Client: The target is bacterial lipopolysaccharide O-acetyltransferase: MRRGLKTALARALRPLVRAHLALEPLRRAWRHARLESELGRRLDASTILLGSPFVAGTANVGLGRDLLFYPEVHLETQEHGSLEIGDGVVLSRGVHLVAFERVEIGDGTMLGEYASVRDANHRYGPDVSIRDAGHASAPVRIGRGVWIGRGVTVLAGVRIGEGAVVGANAVVTHDVDAGAVVVGVPARPLSREAAA

The starting minibinder is: SKAVKLLEEAAEKAESAFELIRALHNNPEFVGEFAFLLKEQDKKDLKEFKKAVKKAIKFFKKKGDKEGVAFLKRQLRMFKEVVKRLAQ

Modelled complex:
């Protein structure tokens, strides 16, 4: 009986849900204006926000043109850190970018769902509480036209050369040469034979 | 090439260009074949891949996917630039 009421209510709400969905272009315009306000700068009209990114910290974020944001993207800058995202970058659902010093993402790079790029780690040592230790940082640079698979983690100080491909769930601990294919934990070059 | 075949198969199933991109990005076989395509720089294979992307653009254009079409055109441009730079 109470389940029947839930079903009836859901059916009664369908026209309102359909009207809401038809207003998607206006919601995208709202997301655009919101992000401009949060960053204090203009966004190119070509950028598509399928969801609003969460902007945390100092909001020191530079965005190029022709970006595609899926829902649940996290953009964070702390201290004097900067996050620079080039033209035509795809930020898939749940992509998490954090810069304490500098994170650069080159034009046309695609970041897979839940990829994580951080240029800092918590400091620790015998004399320092982890909570109070702060962060040790080293810049991360991802070149142009890179494909970062879903679930990839890119560690502080890593440079990924242009056109490189990082397989799903890899942990990138060292630099990746331009055009290289890396997979695994830690990420290692992949041969053609293994990929087949 | 296998990259072309995988792209075409995914495009037939995708309702939008954004779904196509997501499907390809989440397909390890495609990612591997795409990486091989870029590394080998075989002119015939690159031409076939560009043609397959253009075919997908035409397909989504007929579906009225204006945003997806614009996005795919930009991605094709970036692909050409990356190919050119890696060849140097």
């Amino acid at each position: 009986m109470r389940r029947g009421l839930k079903t009836a209510l859901a059916r009664a709400l369908r026209p309102l849900v359909r009207a809401h969905l038809a207003l998607e272009p206006l919601r995208r315009a709202w997301r655009h204006a919101r992000l401009e306000s949060e960053l204090g700068r203009r966004l190119d009209a070509s950028t598509i926000l399928l969801g609003s990114p969460f902007v945390a910290g100092t909001a020191n974020v530079g965005l190029g043109r022709d970006l595609l944001f899926y829902p649940e993207v996290h953009l964070e800058t702390q201290e004097h850190g900067s996050l620079e995202i080039g033209d035509g970058v795809v930020l898939s659902r749940g992509v998490h970018l954090v810069a304490f010093e500098r994170v650069e993402i080159g034009d046309g790079t695609m970041l897979g769902e839940y990829a994580s790029v951080r240029d800092a780690n918590h400091r620790y040592g015998p004399d320092v509480s982890i909570r109070d230790a702060g962060h040790a940082s080293a810049p991360v640079r991802i070149g142009r036209g890179v494909w970062i698979g879903r679930g990839v983690t890119v560690l502080a100080g890593v440079r990924i050369g242009e056109g490189a491909v990082v397989g799903a769930n890899a942990v990138v601990t060292h630099d990746v040469d331009a055009g290289a294919v890396v997979v695994g934990v830690p990420a290692r070059p992949l041969s053609r034979e293994a990929a087949a | 090439s296998k990259a072309v075949k995988l792209l075409e198969e995914a495009a037939e199933k995708a309702e939008s260009a954004f779904e196509l991109i997501r499907a390809l990005h989440n397909n390890p076989e495609f990612v591997g074949e795409f990486a091989f395509l870029l590394k080998e720089q075989d002119k015939k294979d690159l031409k076939e891949f560009k043609k397959a992307v253009k075919k997908a653009i035409k397909f989504f254009k007929k579906k009225g996917d204006k945003e997806g079409v614009a996005f795919l055109k930009r991605q094709l441009r970036m692909f050409k630039e990356v190919v050119k730079r890696l060849a140097q």

Consultant: Every structure and binding outcome we discuss is a computational prediction, not a measurement.

Client: Does binding survive changing the binder's Glu67 to Asn?

Consultant: It is predicted to weaken. Glu67, in helix 5, forms a salt bridge with the target's Arg28 and rests against its Ile48. Asparagine is shorter and uncharged, so losing the bridge may be the cost in this design, but its placement is too uncertain to tell. The starting sequence remains the running best.

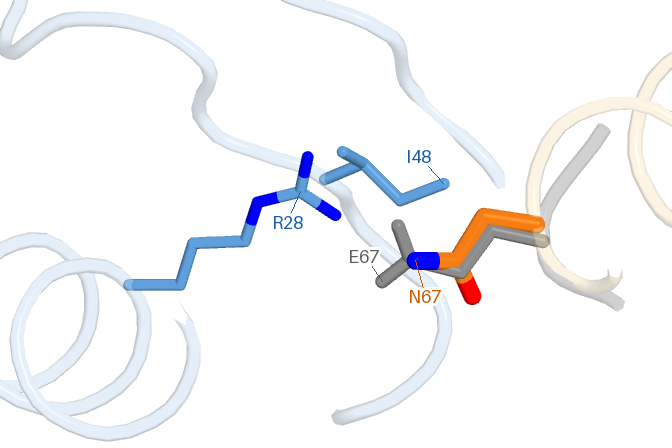
Glu67 to Asn, with the old side chain in gray, the new one in orange, and target residues Arg28 and Ile48 in blue. Throughout, dashed lines are the polar contacts of just the one model drawn; the text counts only contacts that most of the models share.

Client: With His25 to Asn, does the binder become less sticky toward the target?

Consultant: No, it is predicted to become stickier. His25, in helix 2, lies against the target's Met110, Leu111 and Trp147 and hydrogen-bonds to the backbone of its Ile148. Asparagine keeps only Trp147 as a partner, but now hydrogen-bonds to it, and the binder's neighboring Asn26 gains a hydrogen bond to the target's Glu113. A compact amide may suit this spot better than a ring. This mutant becomes the running best.

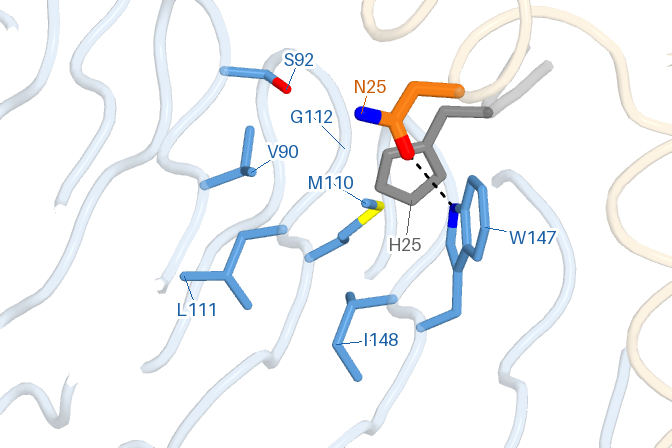
His25 to Asn, among target residues including Met110, Leu111, Trp147 and Ile148.

Client: I'm deciding whether to order the Met78 to Phe mutant. Does it bind better or worse than the running best?

Consultant: Better; predicted binding improves. In the running best, Met78 of helix 5 touches just the target's Gly108. Phenylalanine keeps that contact and extends across Asp87, Gly88 and Asp107 of the target. Glycines leave the backbone accessible, and a flat ring probably covers such a surface better than a thin, flexible chain. The substitution is carried forward.

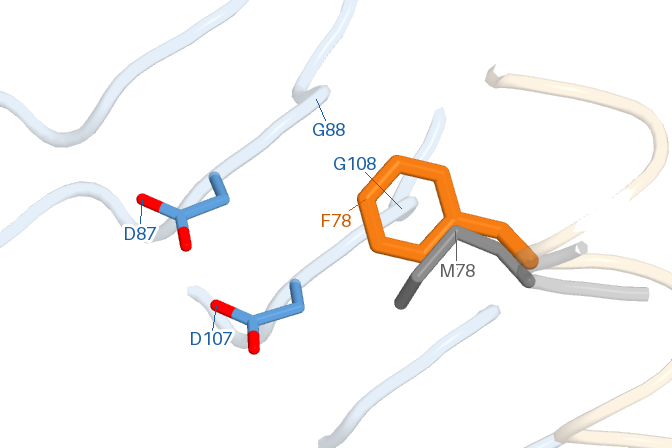
Met78 to Phe, with target residues Asp87, Gly88, Asp107 and Gly108.

Client: Does Val31 to Lys improve binding, or is it a liability?

Consultant: It's a severe liability in the predictions. Val31, in helix 3, sits against the target's Trp147. The lysine cannot be placed reliably, so there are no new contacts to interpret. A plausible explanation is that a long, charged side chain disrupts the nonpolar packing around the tryptophan, since burying a charge without a partner is costly. Val31 stays.

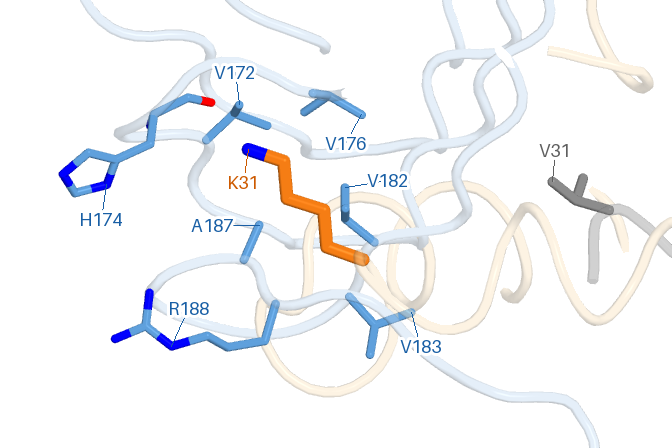
Val31 to Lys, laid onto the earlier design's pose, with target residues including Val172, His174, Val182 and Val183.

Client: Does Glu67 to Lys hurt binding?

Consultant: Yes, it hurts predicted binding badly. The glutamate's salt bridge to the target's Arg28 gives way to two positive charges close together. Lysine does touch the target's Ile48, but in this design that apparently falls well short of offsetting the charge reversal. The running best keeps Glu67.

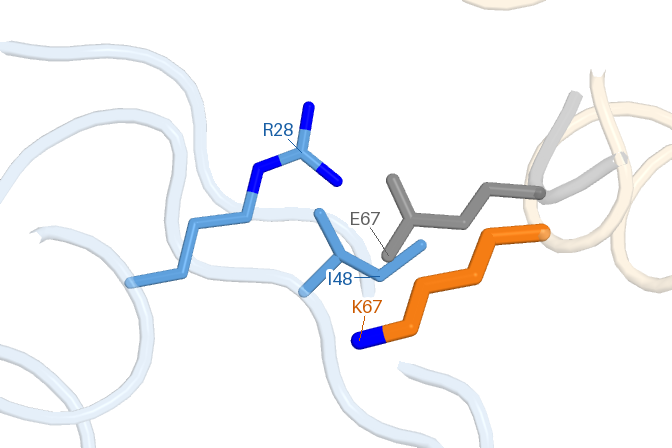
Glu67 to Lys, with target residues Arg28 and Ile48.

Client: Is the Val82 to His mutant a stronger binder than the running best?

Consultant: No, it is predicted to be weaker. Val82, in helix 5, only grazes the target's Arg144, Gly145 and Gly163. Histidine presses against both glycines and the target's Glu162, while the binder's Phe78 loses contact with the target's Asp107. The larger side chain may nudge the helix and unsettle the ring one turn away. The substitution is dropped.

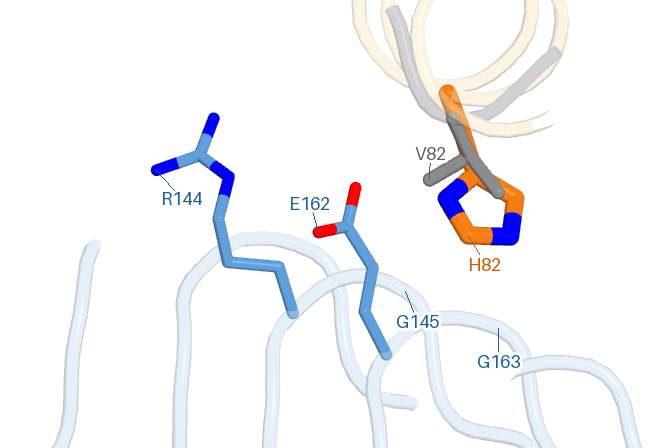
Val82 to His, with target residues Arg144, Gly145, Glu162 and Gly163.

Client: Does binding survive Gly32 to Ile intact?

Consultant: Yes, and it is predicted to improve. Gly32, in helix 3, has no consistent contact with the target, whereas isoleucine reaches the target's Leu190. The binder's Ile21 and Phe36 also gain contacts, with the target's Tyr70 and Val181 respectively. The branched hydrocarbon seems to fill unused space beside a nonpolar patch. This mutant is the new running best.

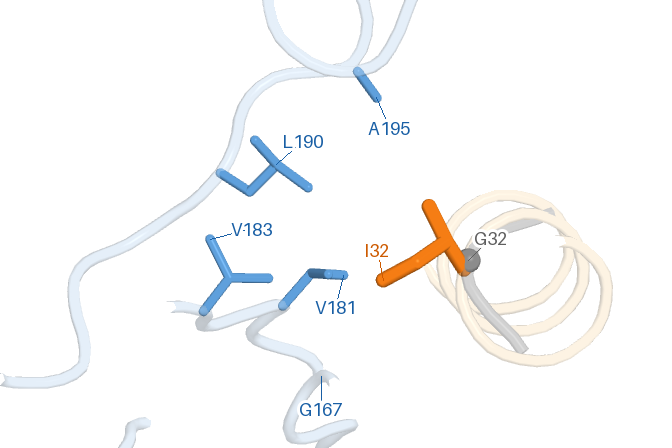
Gly32 to Ile, with target residues including Val181, Val183 and Leu190.

Client: With Ala35 to Gly, does the binder become less sticky?

Consultant: No, stickier, according to the predictions. Ala35, in helix 3, rests on the target's Val165 and Val181. Glycine hardly brushes them, but the binder's Leu38 now meets the target's Gly163. Glycine usually costs a helix some stability, so perhaps removing the methyl group compensates by letting this stretch settle against the target. Gly35 is carried forward.

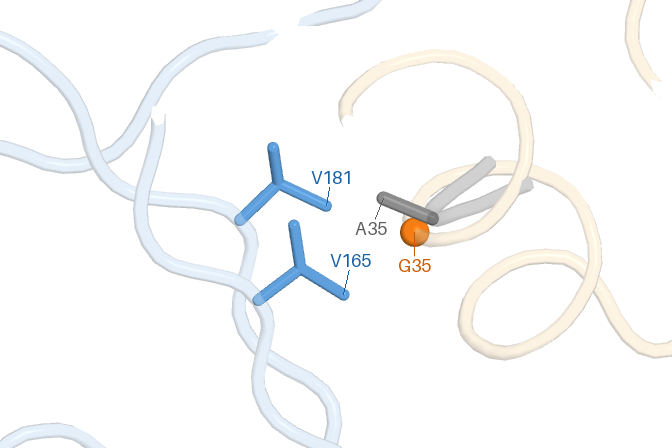
Ala35 to Gly, with target residues Val165 and Val181.

Client: If I order the Phe36 to Leu mutant, should I expect better or worse binding than the running best?

Consultant: Neither; computed binding is about the same. Phe36, in helix 3, spans the target's Val181, Leu190, Ser191, Arg192 and Ala195, of which leucine retains only Leu190. The binder's Ile32 also loses Leu190, and its Glu40 loses a salt bridge to Arg192. The contacts don't explain why these losses cost so little. With no gain, Phe36 stays.

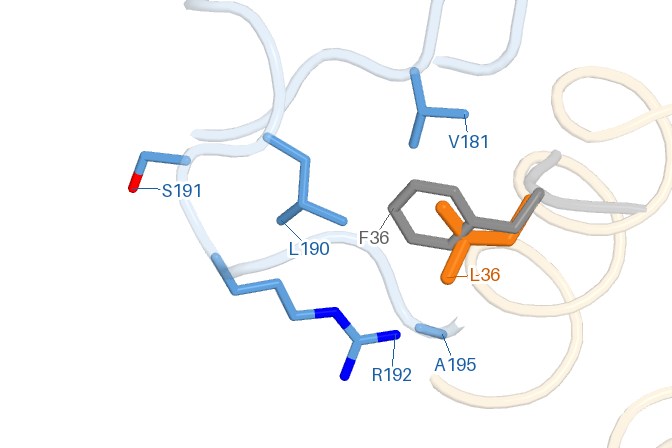
Phe36 to Leu, with target residues Val181, Leu190, Ser191, Arg192 and Ala195.

Client: Does Arg22 to Glu improve binding, or is it a liability?

Consultant: Neither; it's predicted to be neutral. Arg22, in helix 2, leans on the target's Tyr70, and so does glutamate, although it brings a negative charge near the target's Glu113. The shared tyrosine contact may matter more than the charge, which water could screen. The running best is unchanged.

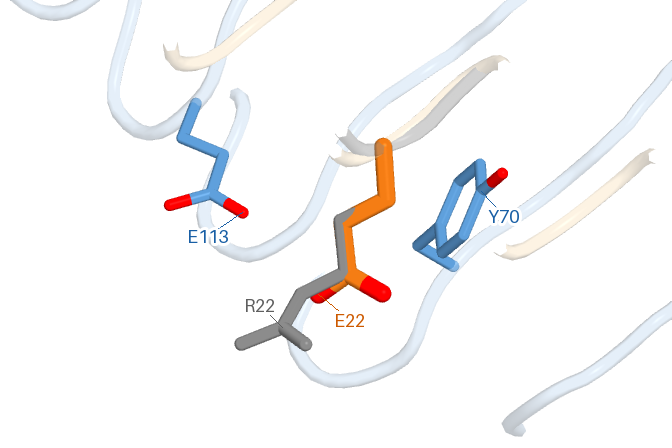
Arg22 to Glu, with target residues Tyr70 and Glu113.

Client: Does Leu24 to Ile hurt binding?

Consultant: No, modelled binding is essentially unchanged. Both isomers reach the target's Trp147 from helix 2, suggesting that either nonpolar shape serves. The binder's Gln75 loses its contact with the target's Met110 at no apparent cost. Leu24 is retained.

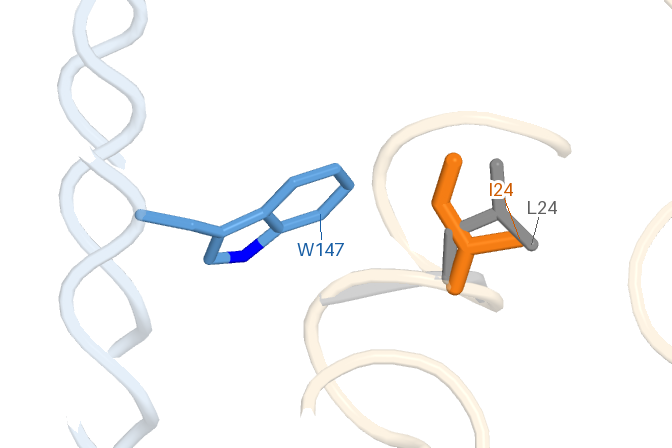
Leu24 to Ile, with the target's Trp147.

Client: Is the Glu40 to Asp mutant a stronger binder than the running best?

Consultant: No, the two are predicted to be equivalent. Glu40, in helix 3, lies along the target's Arg192 and forms a salt bridge with it. Aspartate, one carbon shorter, gives up the packing but keeps the bridge, and the binder's Ile32 slips off the target's Leu190. The length of this acid seems unimportant, and Glu40 stays.

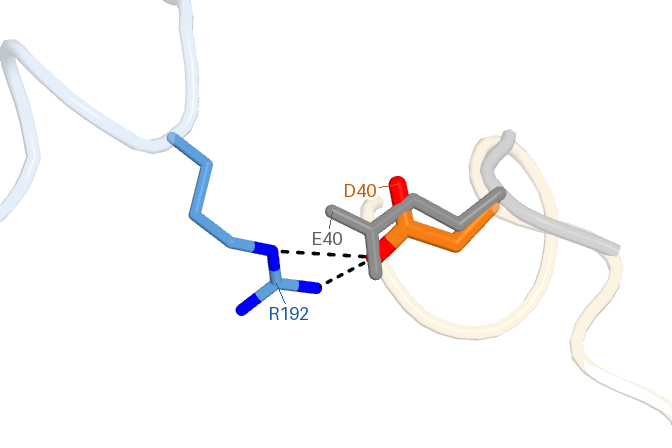
Glu40 to Asp, with the target's Arg192.

Client: Does binding survive Asn26 to Tyr intact?

Consultant: Yes, it is predicted to stay about the same. Asn26, in helix 2, hydrogen-bonds to the target's Glu113 and Arg150. Tyrosine loses the Glu113 bond, but lies against Arg150 and hydrogen-bonds to it through the binder's backbone. The binder's Ile21 also picks up the target's Leu68. It looks like an even trade, and the substitution is not kept.

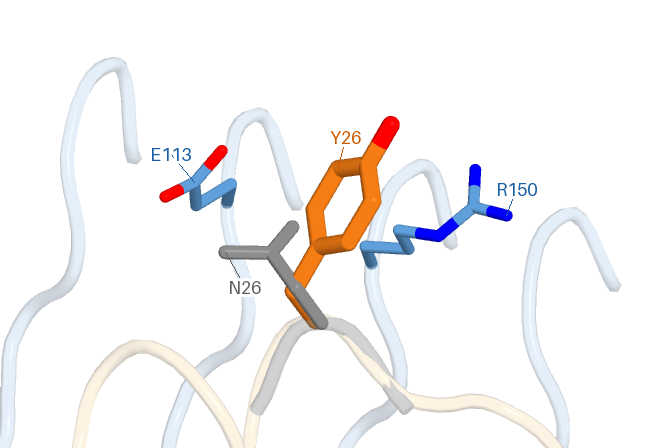
Asn26 to Tyr, with target residues Glu113 and Arg150.

Client: And with Asn26 to Arg, does the binder become less sticky?

Consultant: No, it is modelled as about equally sticky. Arginine replaces the asparagine's hydrogen bonds with packing and a salt bridge to the target's Glu113, but also approaches the target's positive Arg93, which may cancel the benefit. Elsewhere, the binder's Val82 gains the target's Arg144, while the binder's Gln75 loses the target's Met110. Asn26 remains.

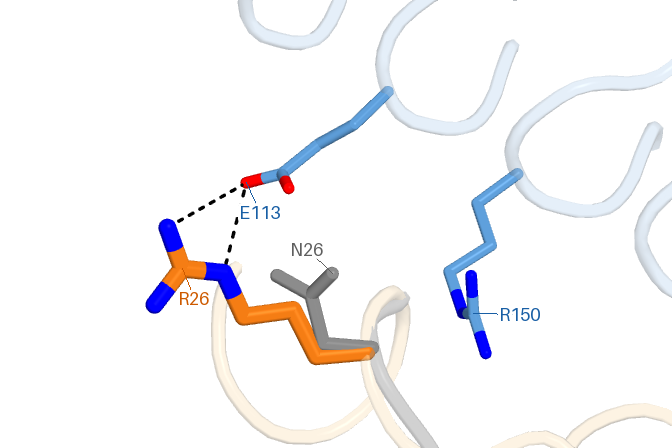
Asn26 to Arg, with target residues Glu113 and Arg150.

Client: I'm considering ordering the Ile21 to Glu mutant. Is its binding better or worse than the running best?

Consultant: Neither; it's expected to be about the same. Ile21, in helix 2, touches the target's Tyr70. Glutamate keeps that contact, adds a hydrogen bond to the tyrosine and reaches the target's Met110. Meanwhile the binder's Arg22, Leu24 and Gln75 lose their respective contacts with the target's Tyr70, Trp147 and Met110. Gains and losses plausibly balance, and Ile21 stays.

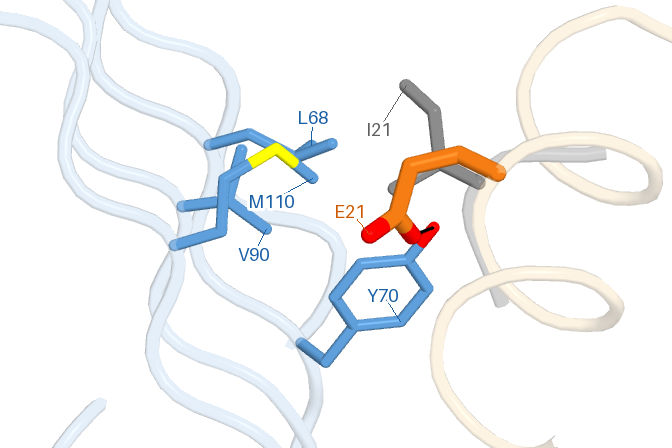
Ile21 to Glu, with target residues Leu68, Tyr70, Val90 and Met110.

Client: On the present running best, does Glu67 to Lys improve binding, or is it a liability?

Consultant: Neither; here it's predicted to be neutral. Lysine again breaks the salt bridge and puts a like charge near the target's Arg28, and it also loses the glutamate's contact with the target's Ile48. These contacts don't explain why the earlier large penalty disappears. The binder now carries Ile32 and Gly35, which together may make it less reliant on this charge pair. Glu67 is still retained.

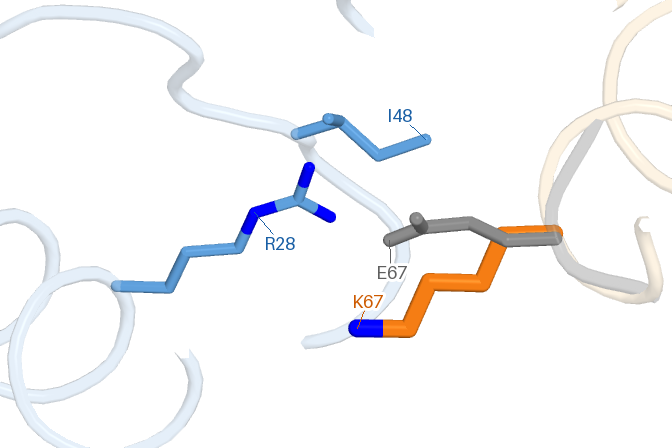
Glu67 to Lys, beside the target's Arg28 and Ile48.

Client: Is the Phe34 to Leu mutant a stronger binder than the running best?

Consultant: No, its predicted binding is equivalent. Phe34, in helix 3, sits against the target's Trp147, and leucine does likewise, though the binder's Leu38 loses the target's Gly163. Nonpolar bulk appears sufficient here, without an aromatic ring. The running best keeps Phe34.

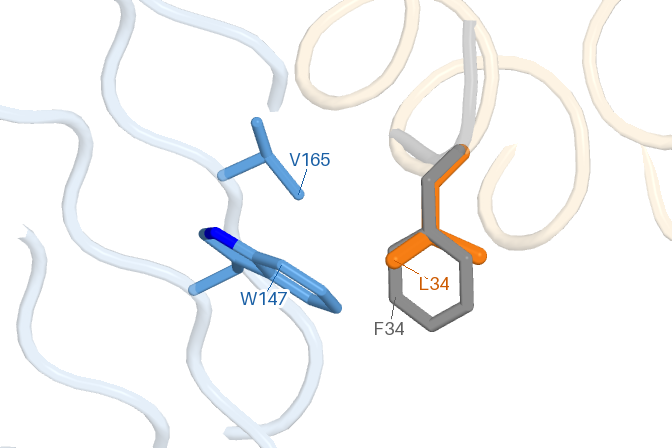
Phe34 to Leu, with target residues Trp147 and Val165.

Client: Which design comes out best overall?

Consultant: The one combining His25 to Asn, Met78 to Phe, Gly32 to Ile and Ala35 to Gly. It is predicted to bind far better than the starting design, and its interface is modelled with confidence.

Its sequence is: SKAVKLLEEAAEKAESAFELIRALNNNPEFVIEFGFLLKEQDKKDLKEFKKAVKKAIKFFKKKGDKEGVAFLKRQLRFFKEVVKRLAQ

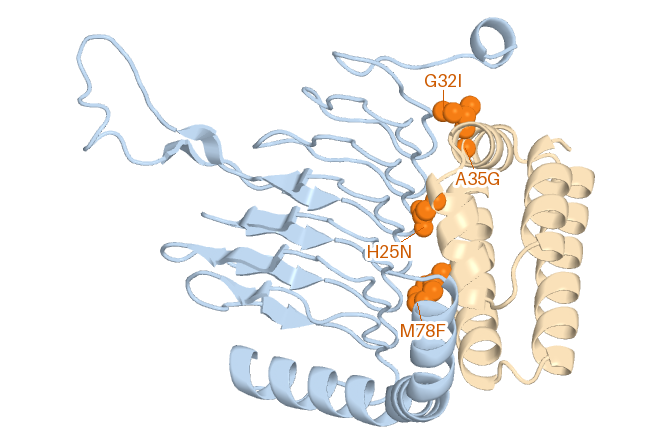
The whole final complex, with the target in pale blue, the binder in pale orange, and the side chains that differ from the start as orange spheres.

Client: So what does this target want from a binder?

Consultant: The predictions favor surrounding the target's Trp147 with nonpolar side chains, at binder positions 24, 30, 31 and 34, plus a small hydrogen-bonding amide at 25. Along helix 3, they favor a branched hydrophobic residue at 32, reaching the target's Val181 and Leu190, and glycine at 35. In helix 5, they favor an aromatic ring at 78, covering the target's Gly88 and Gly108.

The modelled interface also uses the binder's Phe18 and Phe71 against the target's Leu68, and salt bridges from the binder's Glu33, Arg74 and Arg85 to the target's Arg192, Asp66 and Glu162 respectively, though no mutant tests these. Binder positions 21, 22, 24, 26, 34, 36 and 40 each tolerate the substitutions tried, without predicted gain.

The predictions argue against lysine at binder position 31 and the bulkier histidine at 82. Glutamate is the safest choice at 67, opposite the target's Arg28: replacing it weakens predicted binding in the earlier designs, although lysine is tolerated once the binder has Ile32 and Gly35.